Fitting a nanobody to integration host factor subunit alpha

This site on integration host factor subunit alpha mixes greasy side chains with charged ones, many of them acidic, across a helical face and a neighbouring strand. A binder has to cover the nonpolar surface without burying charges that lack a partner.

Target: MALTKAEMSEYLFDKLGLSKRDAKELVELFFEEIRRALENGEQVKLSGFGNFDLRDKNQRPGRNPKTGEDIPITARRVVTFRPGQKLKSRVENASPKDE

Starting nanobody: QVQLVESGGGLVQAGDSLRLACAASGITLRYYVVGWFRQAPGKEREYIARIVGIPPTTYYADSVKGRYTISRDNAKNTAYLQMNSLKPEDTANYYCAAKNLLFALLGIEGPQYWGQGTQVTVSS

This is the structural model for those sequences.
């Protein structure tokens, strides 16, 4: 079973006394702001959790192996998540579910 | 596009009051922490006030506590800074800024959006 945005919204509703509408909007906006930051080329640092980093993959030479025609490999931006030390330690110290 | 536009600055005398406004577009301020900052020439930017709408709370720096009041009008998507008993040392460029509520709770540094600023000059 995976944690979903709907379940996160339920938690905010249940634990913080927010309306269901406010809880849903806050969860949606949290991820939207992460998307906007990354789209704008900004790193997202979540203290005590981890970082979303950007890596640019440069355009590089390539060619069609059948025709020999030059077809460059397109530059692209790649997003990675790097867990922080607190997150790593907690996951590392947890018992495997099926042990 | 997200924009924050400050207004209400100007030249006033010591002891006067001013009300600054921060009008937002592209975001709904209800779900953001709104902060006011100021920067005098040659000085570091100072965080002076913030308002959180959910749950409702305010914060003020000691330098302005008791003289400034932050508020918001969610229907107008606008935050306000009421500044009373102004002193020459309050002379600065005043900026509003916004940070998503959950970003604030998670300790993400810095606001996500800044206004361009409005100048307040207090003569003695």
């Amino acid at each position: 079973m995976a944690l979903t945005k709907a379940e996160m919204s339920e938690y905010l509703f249940d634990k913080l006394g927010l309306s269901k509408r406010d809880a849903k909007e806050l969860v949606e906006l949290f991820f939207e702001e992460i998307r906007r930051a990354l789209e704008n080329g900004e790193q997202v640092k979540l203290s005590g959790f981890g970082n979303f980093d950007l890596r640019d993959k440069n355009q590089r030479p390539g060619r069609n192996p059948k025709t020999g025609e030059d077809i460059p490999i397109t530059a692209r931006r790649v997003v990675t998540f790097r867990p922080g030390q607190k997150l790593k330690s907690r996951v590392e110290n947890a018992s495997p579910k099926d042990e | 596009q997200v924009q924050l536009v400050e207004s209400g600055g100007g030249l006033v005398q010591a002891g006067d009051s001013l009300r600054l406004a921060c009008a937002a577009s592209g975001i709904t301020l209800r779900y953001y922490v709104v902060g006011w900052f100021r920067q005098a020439p040659g000085k570091e930017r100072e965080y002076i006030a913030r308002i959180v709408g959910i749950p409702p709370t305010t914060y003020y720096a000691d330098s302005v506590k008791g003289r400034y009041t932050i508020s918001r009008d969610n229907a107008k998507n606008t935050a306000y800074l009421q500044m009373n008993s102004l002193k020459p040392e309050d002379t600065a460029n005043y900026y509003c800024a916004a940070k998503n509520l959950l970003f604030a709770l998670l300790g993400i540094e810095g606001p996500q959006y800044w206004g361009q600023g409005t100048q307040v000059t207090v003569s003695s």

All structures and changes in binding here are computed, not measured. Numbering runs sequentially along each chain rather than by an antibody scheme. Each trial edits the running best, initially the starting nanobody.

Trial 1 makes I54L in CDR2, where Ile54 rests against target Leu18 and Asp22. The predicted affinity conferred by I54L roughly equals that of the running best, so the edit is not kept. Leucine reaches the same residues, suggesting that branching matters little here.

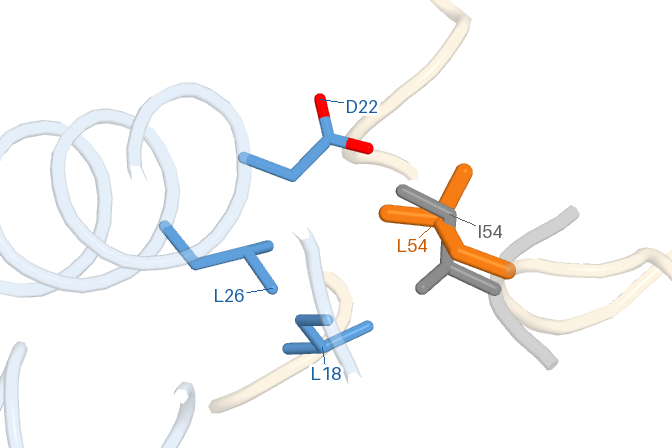
I54L, with the old side chain gray, the new one orange, and target Leu18, Asp22 and Leu26 blue. Each close-up shows one of several predicted models, with close polar atoms joined by dashes; the discussion ignores those that don't recur across predictions.

Trial 2 combines L102F, G107E and Y113S in CDR3. Leu102 touches target Leu26 and Phe30, Gly107 has no steady partner, and Tyr113 hydrogen-bonds to target Glu33 and Arg36. Here is the call for the trio: predicted binding is down, and all are dropped. The variant cannot be placed reliably, so contacts cannot assign the blame.

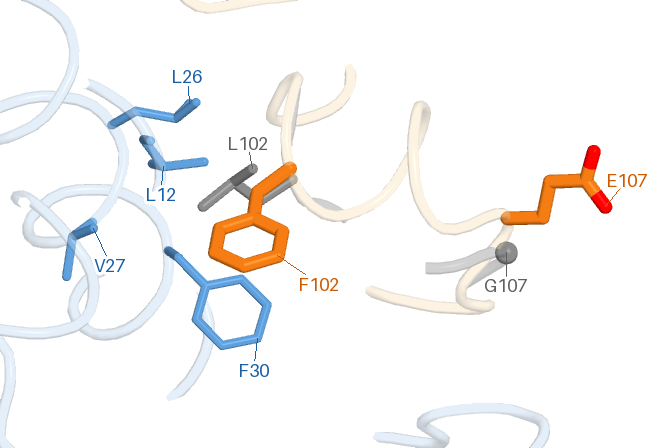
L102F and G107E, with target Leu12, Leu26, Val27 and Phe30.

Trial 3 makes G26A in CDR1 with G107S and I108K in CDR3. Gly26 grazes target Arg36, Gly107 is unengaged, and Ile108 lies against target Leu46. These edits on the target: a probable wash by prediction, and none is kept. Lys108 gives up Leu46 and only brushes target Ser47. Meanwhile, binder Ser107 and Leu106 hydrogen-bond to the target backbone, Glu109 forms a salt bridge with target Lys45, and Phe103 reaches target Val44. These gains may offset the lost packing.

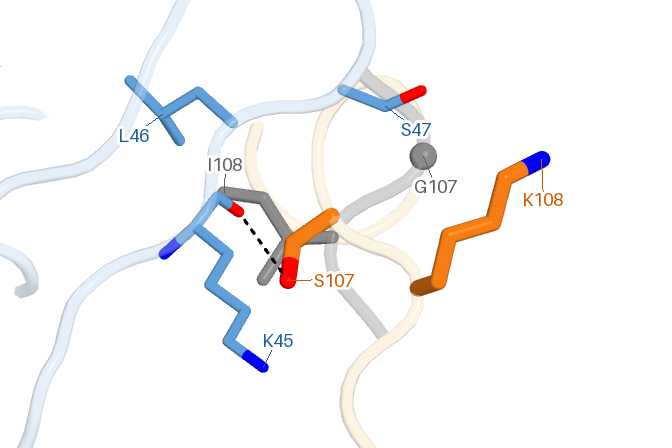
I108K and G107S, with target Lys45, Leu46 and Ser47.

Trial 4 makes N100L in CDR3, where Asn100 sits against target Glu33. The predicted affinity conferred by N100L exceeds that of the running best, and the edit is carried forward. Leucine keeps Glu33 and adds target Leu29 and Phe30, while binder Gln112 loses its hold on Glu33. Covering more nonpolar helix surface probably outweighs the lost hydrogen bond.

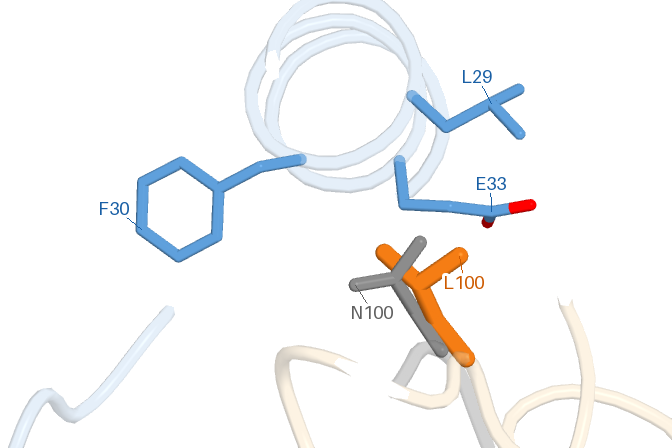
N100L, with target Leu29, Phe30 and Glu33.

Trial 5 makes L106D in CDR3, where Leu106 touches target Phe30. The call for L106D: predicted binding is down, and leucine stays. Aspartate finds no steady partner, and binder Ile54 slips off target Asp22, although Gln112 regains its bond to target Glu33. A carboxylate is costly to strip of water and likely suits this greasy neighbourhood poorly.

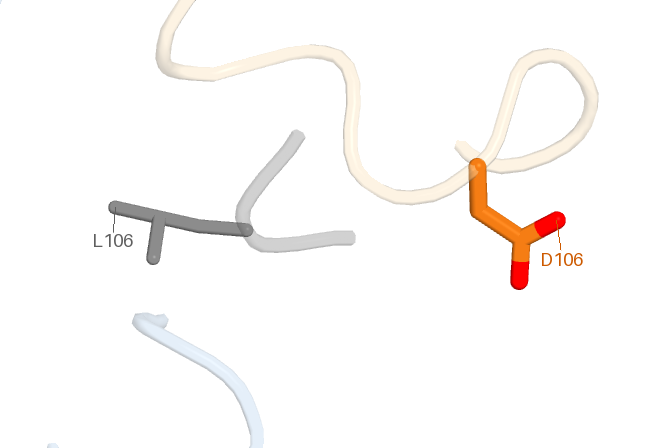
L106D, with the old binder laid onto the new pose and no target residue close enough to draw.

Trial 6 makes P111L in CDR3, where Pro111 has no lasting target contact. P111L on the target: a predicted improvement, carried forward. Leucine reaches Val44 on the target strand, while binder Leu106 loses contact with target Phe30. The new hydrophobic contact is a likely cause, though removing proline may also let the loop settle differently.

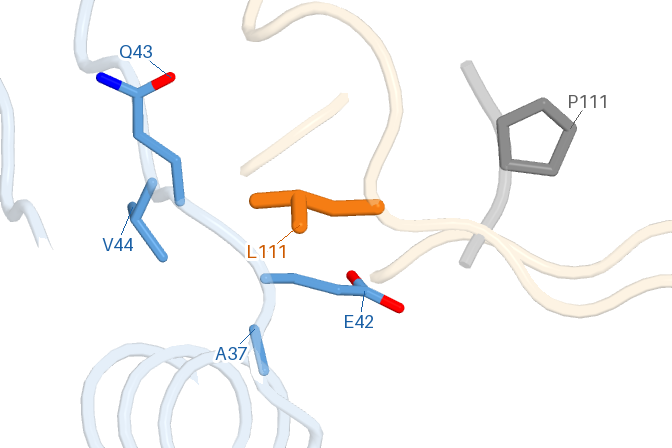
P111L, with the old binder laid onto the new pose, beside target Ala37, Glu42, Gln43 and Val44.

Trial 7 combines T28N in CDR1 with A104V and Y113H in CDR3. Thr28 and Ala104 have no steady partners, while Tyr113 touches and hydrogen-bonds to target Glu33. The modelled affinity of this variant exceeds that of the running best, and all three edits are carried forward. Histidine preserves both interactions, Asn28 and Val104 remain unengaged, and binder framework residue Val2 now meets target Arg36. The smaller ring may allow a closer fit, but no edit can be credited alone.

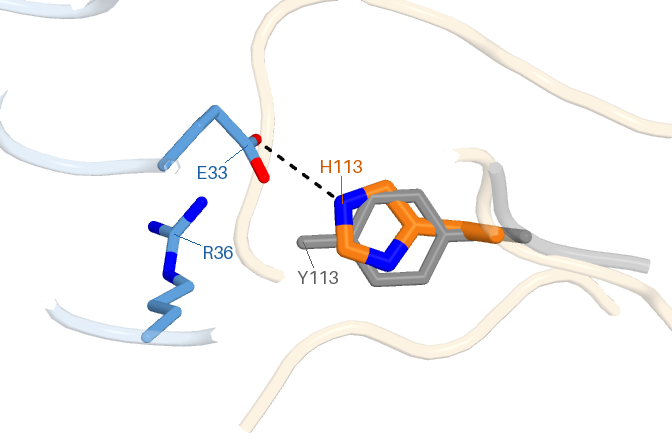
Y113H, with target Glu33 and Arg36.

Trial 8 makes Y32M in CDR1, where Tyr32 lies against target Glu33 and hydrogen-bonds to it. Here is the call for Y32M: predicted binding is sharply down, and tyrosine stays. Methionine makes no steady contact, and binder Ile54 loses target Leu18. The flexible thioether has no hydroxyl to offer the carboxylate, which probably contributes to the loss.

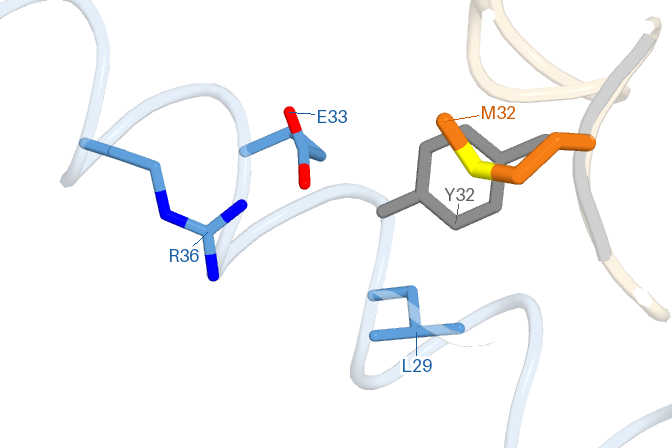
Y32M, with target Leu29, Glu33 and Arg36.

Trial 9 combines G26D, F103W and I108T. The Gly26 backbone by now hydrogen-bonds to target Arg36, CDR3's Phe103 nestles among target Phe30, Glu33 and Ile34, and Ile108 touches target Leu46. This set on the target: a predicted impairment, so it is dropped. Tryptophan touches Phe30, Ile34 and Leu46 and hydrogen-bonds to Glu33. However, Asp26 is disengaged, Thr108 only skims target Ser47, and binder Val2 and Leu111 lose their partners. The scattered losses may outweigh the gains.

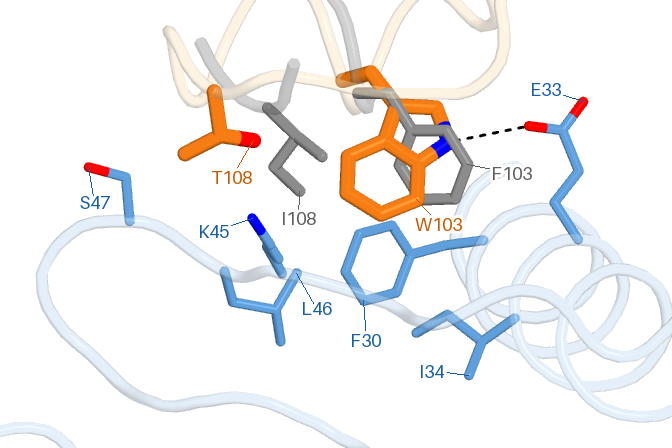
F103W and I108T, with target Phe30, Glu33, Ile34, Lys45, Leu46 and Ser47.

Trial 10 makes F103W alone, replacing the ring that meets target Phe30, Glu33 and Ile34. The predicted affinity conferred by F103W trails that of the running best by a wide margin, and phenylalanine stays. Tryptophan keeps those neighbours, but binder Leu101 loses target Leu26, so the larger ring may displace the loop. Its companions in trial 9 apparently soften the penalty, perhaps by letting it sit differently.

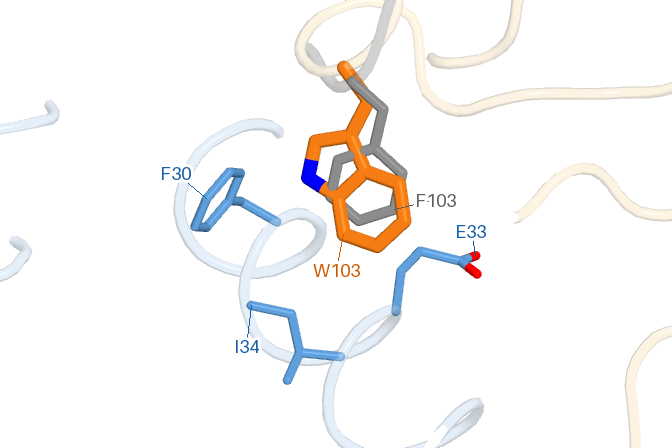
F103W, with target Phe30, Glu33 and Ile34.

Trial 11 combines V52D and I54L in CDR2 with E109D in CDR3. Of the old residues, only Ile54 steadily touches the target, at Leu18 and Asp22. The call for this set: predicted binding is about flat, and nothing is kept. Leu54 holds only Asp22, and neither new aspartate engages the target, which may be why they are tolerated.

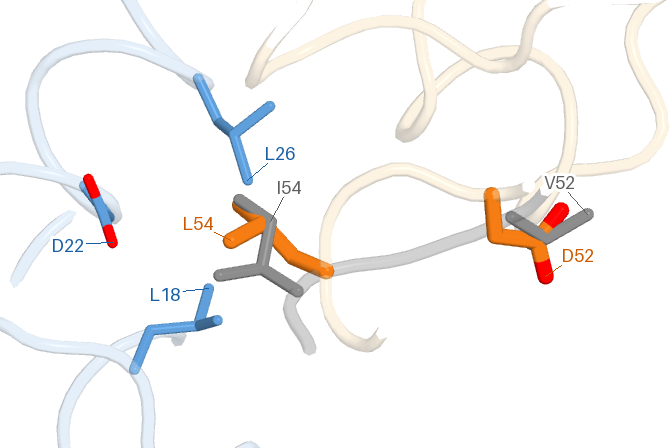
I54L and V52D, with target Leu18, Asp22 and Leu26.

Trial 12 makes I27V, I54T and L101P, one in each CDR. Ile27 grazes target Glu33 and Arg36, Ile54 meets target Leu18 and Asp22, and Leu101 covers target Leu26. These edits on the target: a large predicted impairment, and all are dropped. Val27 behaves as before, but Thr54 and Pro101 disengage, binder Leu100 loses target Phe30, and Phe103 loses target Ile34. Proline may distort CDR3, though its effect is not isolated.

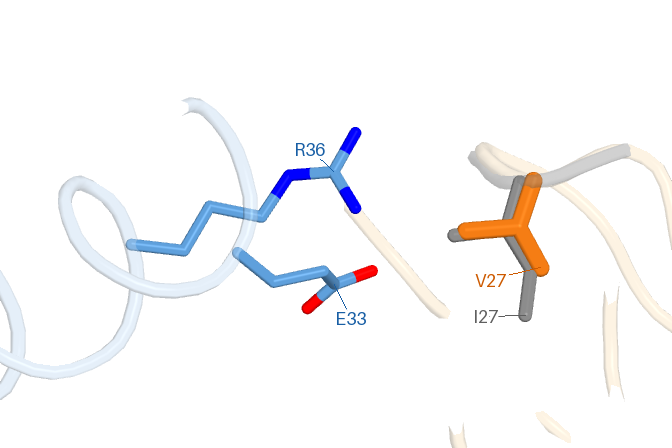
I27V, with target Glu33 and Arg36.

Trial 13 makes Y32E, replacing the tyrosine bonded to target Glu33. The expected affinity conferred by Y32E trails that of the running best, and tyrosine stays. Glutamate puts a negative charge near Glu33, where repulsion is likely. Like methionine, it lacks both ring and hydroxyl, but the contacts do not explain why methionine fares worse.

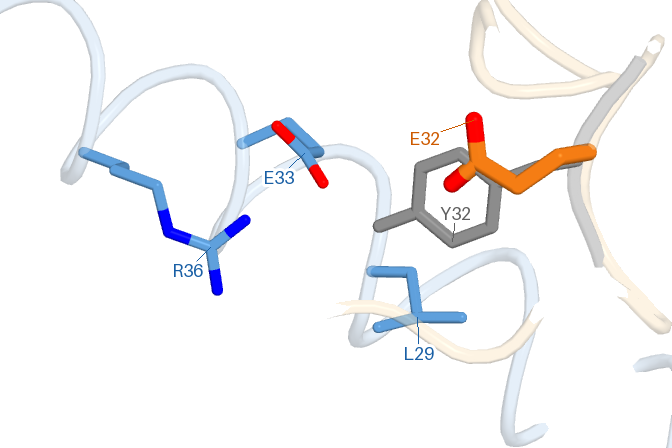
Y32E, with target Leu29, Glu33 and Arg36.

Trial 14 makes F103D, where Phe103 contacts target Phe30, Glu33 and Ile34. Here is the call for F103D: predicted binding is far down, and the edit is dropped. No dependable bound arrangement emerges. Aspartate presumably both leaves the hydrophobic patch uncovered and brings a like charge toward Glu33.

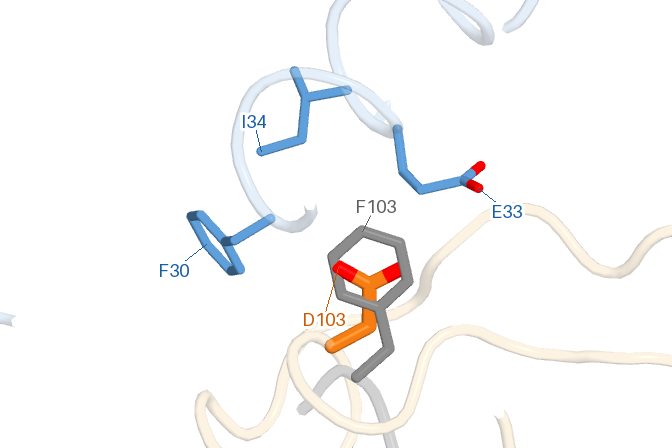
F103D, with the variant laid onto the earlier design's pose, beside target Phe30, Glu33 and Ile34.

Trial 15 makes H113S, where His113 touches and hydrogen-bonds to target Glu33. H113S on the target: a predicted impairment, so histidine stays. Serine makes no lasting contact. It can donate a hydrogen bond, but is probably too short to span a gap that both tyrosine and histidine bridge.

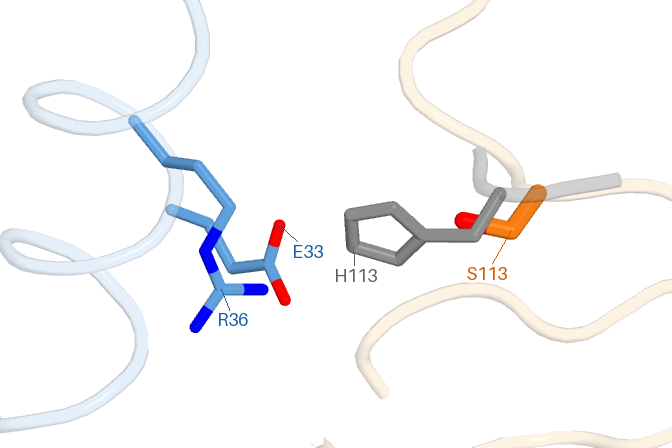
H113S, with target Glu33 and Arg36.

Trial 16 combines V52D, I54L and I108V. Val52 is unengaged, Ile54 touches target Leu18 and Asp22, and Ile108 meets target Leu46. The computed affinity of this variant about equals that of the running best, which is unchanged. Asp52 finds no partner, Leu54 keeps only Asp22, and Val108 still reaches Leu46, so a slightly smaller nonpolar residue seems adequate there.

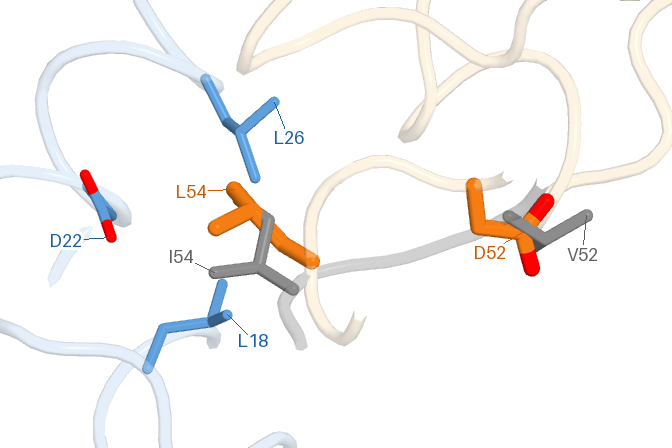
I54L and V52D, beside target Leu18, Asp22 and Leu26.

The overall best is the design from trial 7, carrying T28N, N100L, A104V, P111L and Y113H. Its predicted binding is far better than that of the start, with moderate confidence in the modelled interface.

Final design: QVQLVESGGGLVQAGDSLRLACAASGINLRYYVVGWFRQAPGKEREYIARIVGIPPTTYYADSVKGRYTISRDNAKNTAYLQMNSLKPEDTANYYCAAKLLLFVLLGIEGLQHWGQGTQVTVSS

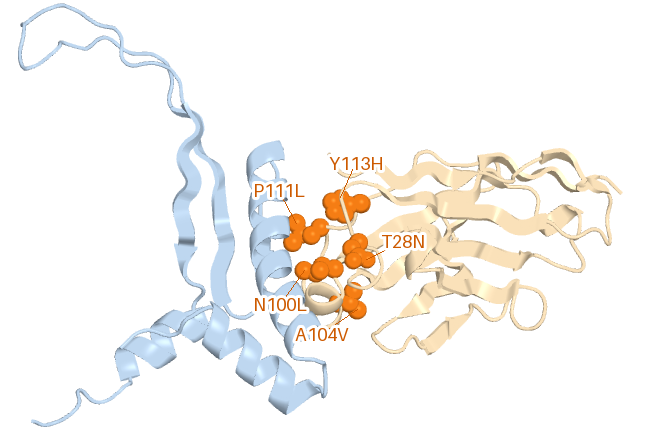
The final complex, with the target pale blue, the binder pale orange, and side chains that differ from the start as orange spheres.

The predictions favor a binder with a nonpolar CDR3. Leu100, Leu101, Leu102, Phe103 and Leu106 cover the helical patch around target Phe30, while Ile108 and Leu111 extend to target Leu46 and Val44. Leucines at 100 and 111 each help as single edits, and position 103 prefers phenylalanine to both tryptophan and aspartate.

They also favor hydrogen-bond donors long enough to reach target Glu33, supplied by binder Tyr32 and His113. Binder Arg30 and Tyr31 engage target Asp22, though neither is tested by an edit. Conservative swaps at binder positions 54 and 108 appear tolerated without gain. The changes to avoid, by these predictions, are acids at binder positions 32, 103 and 106, methionine at 32, extra bulk at 103, a short side chain at 113 and, less certainly, proline at 101.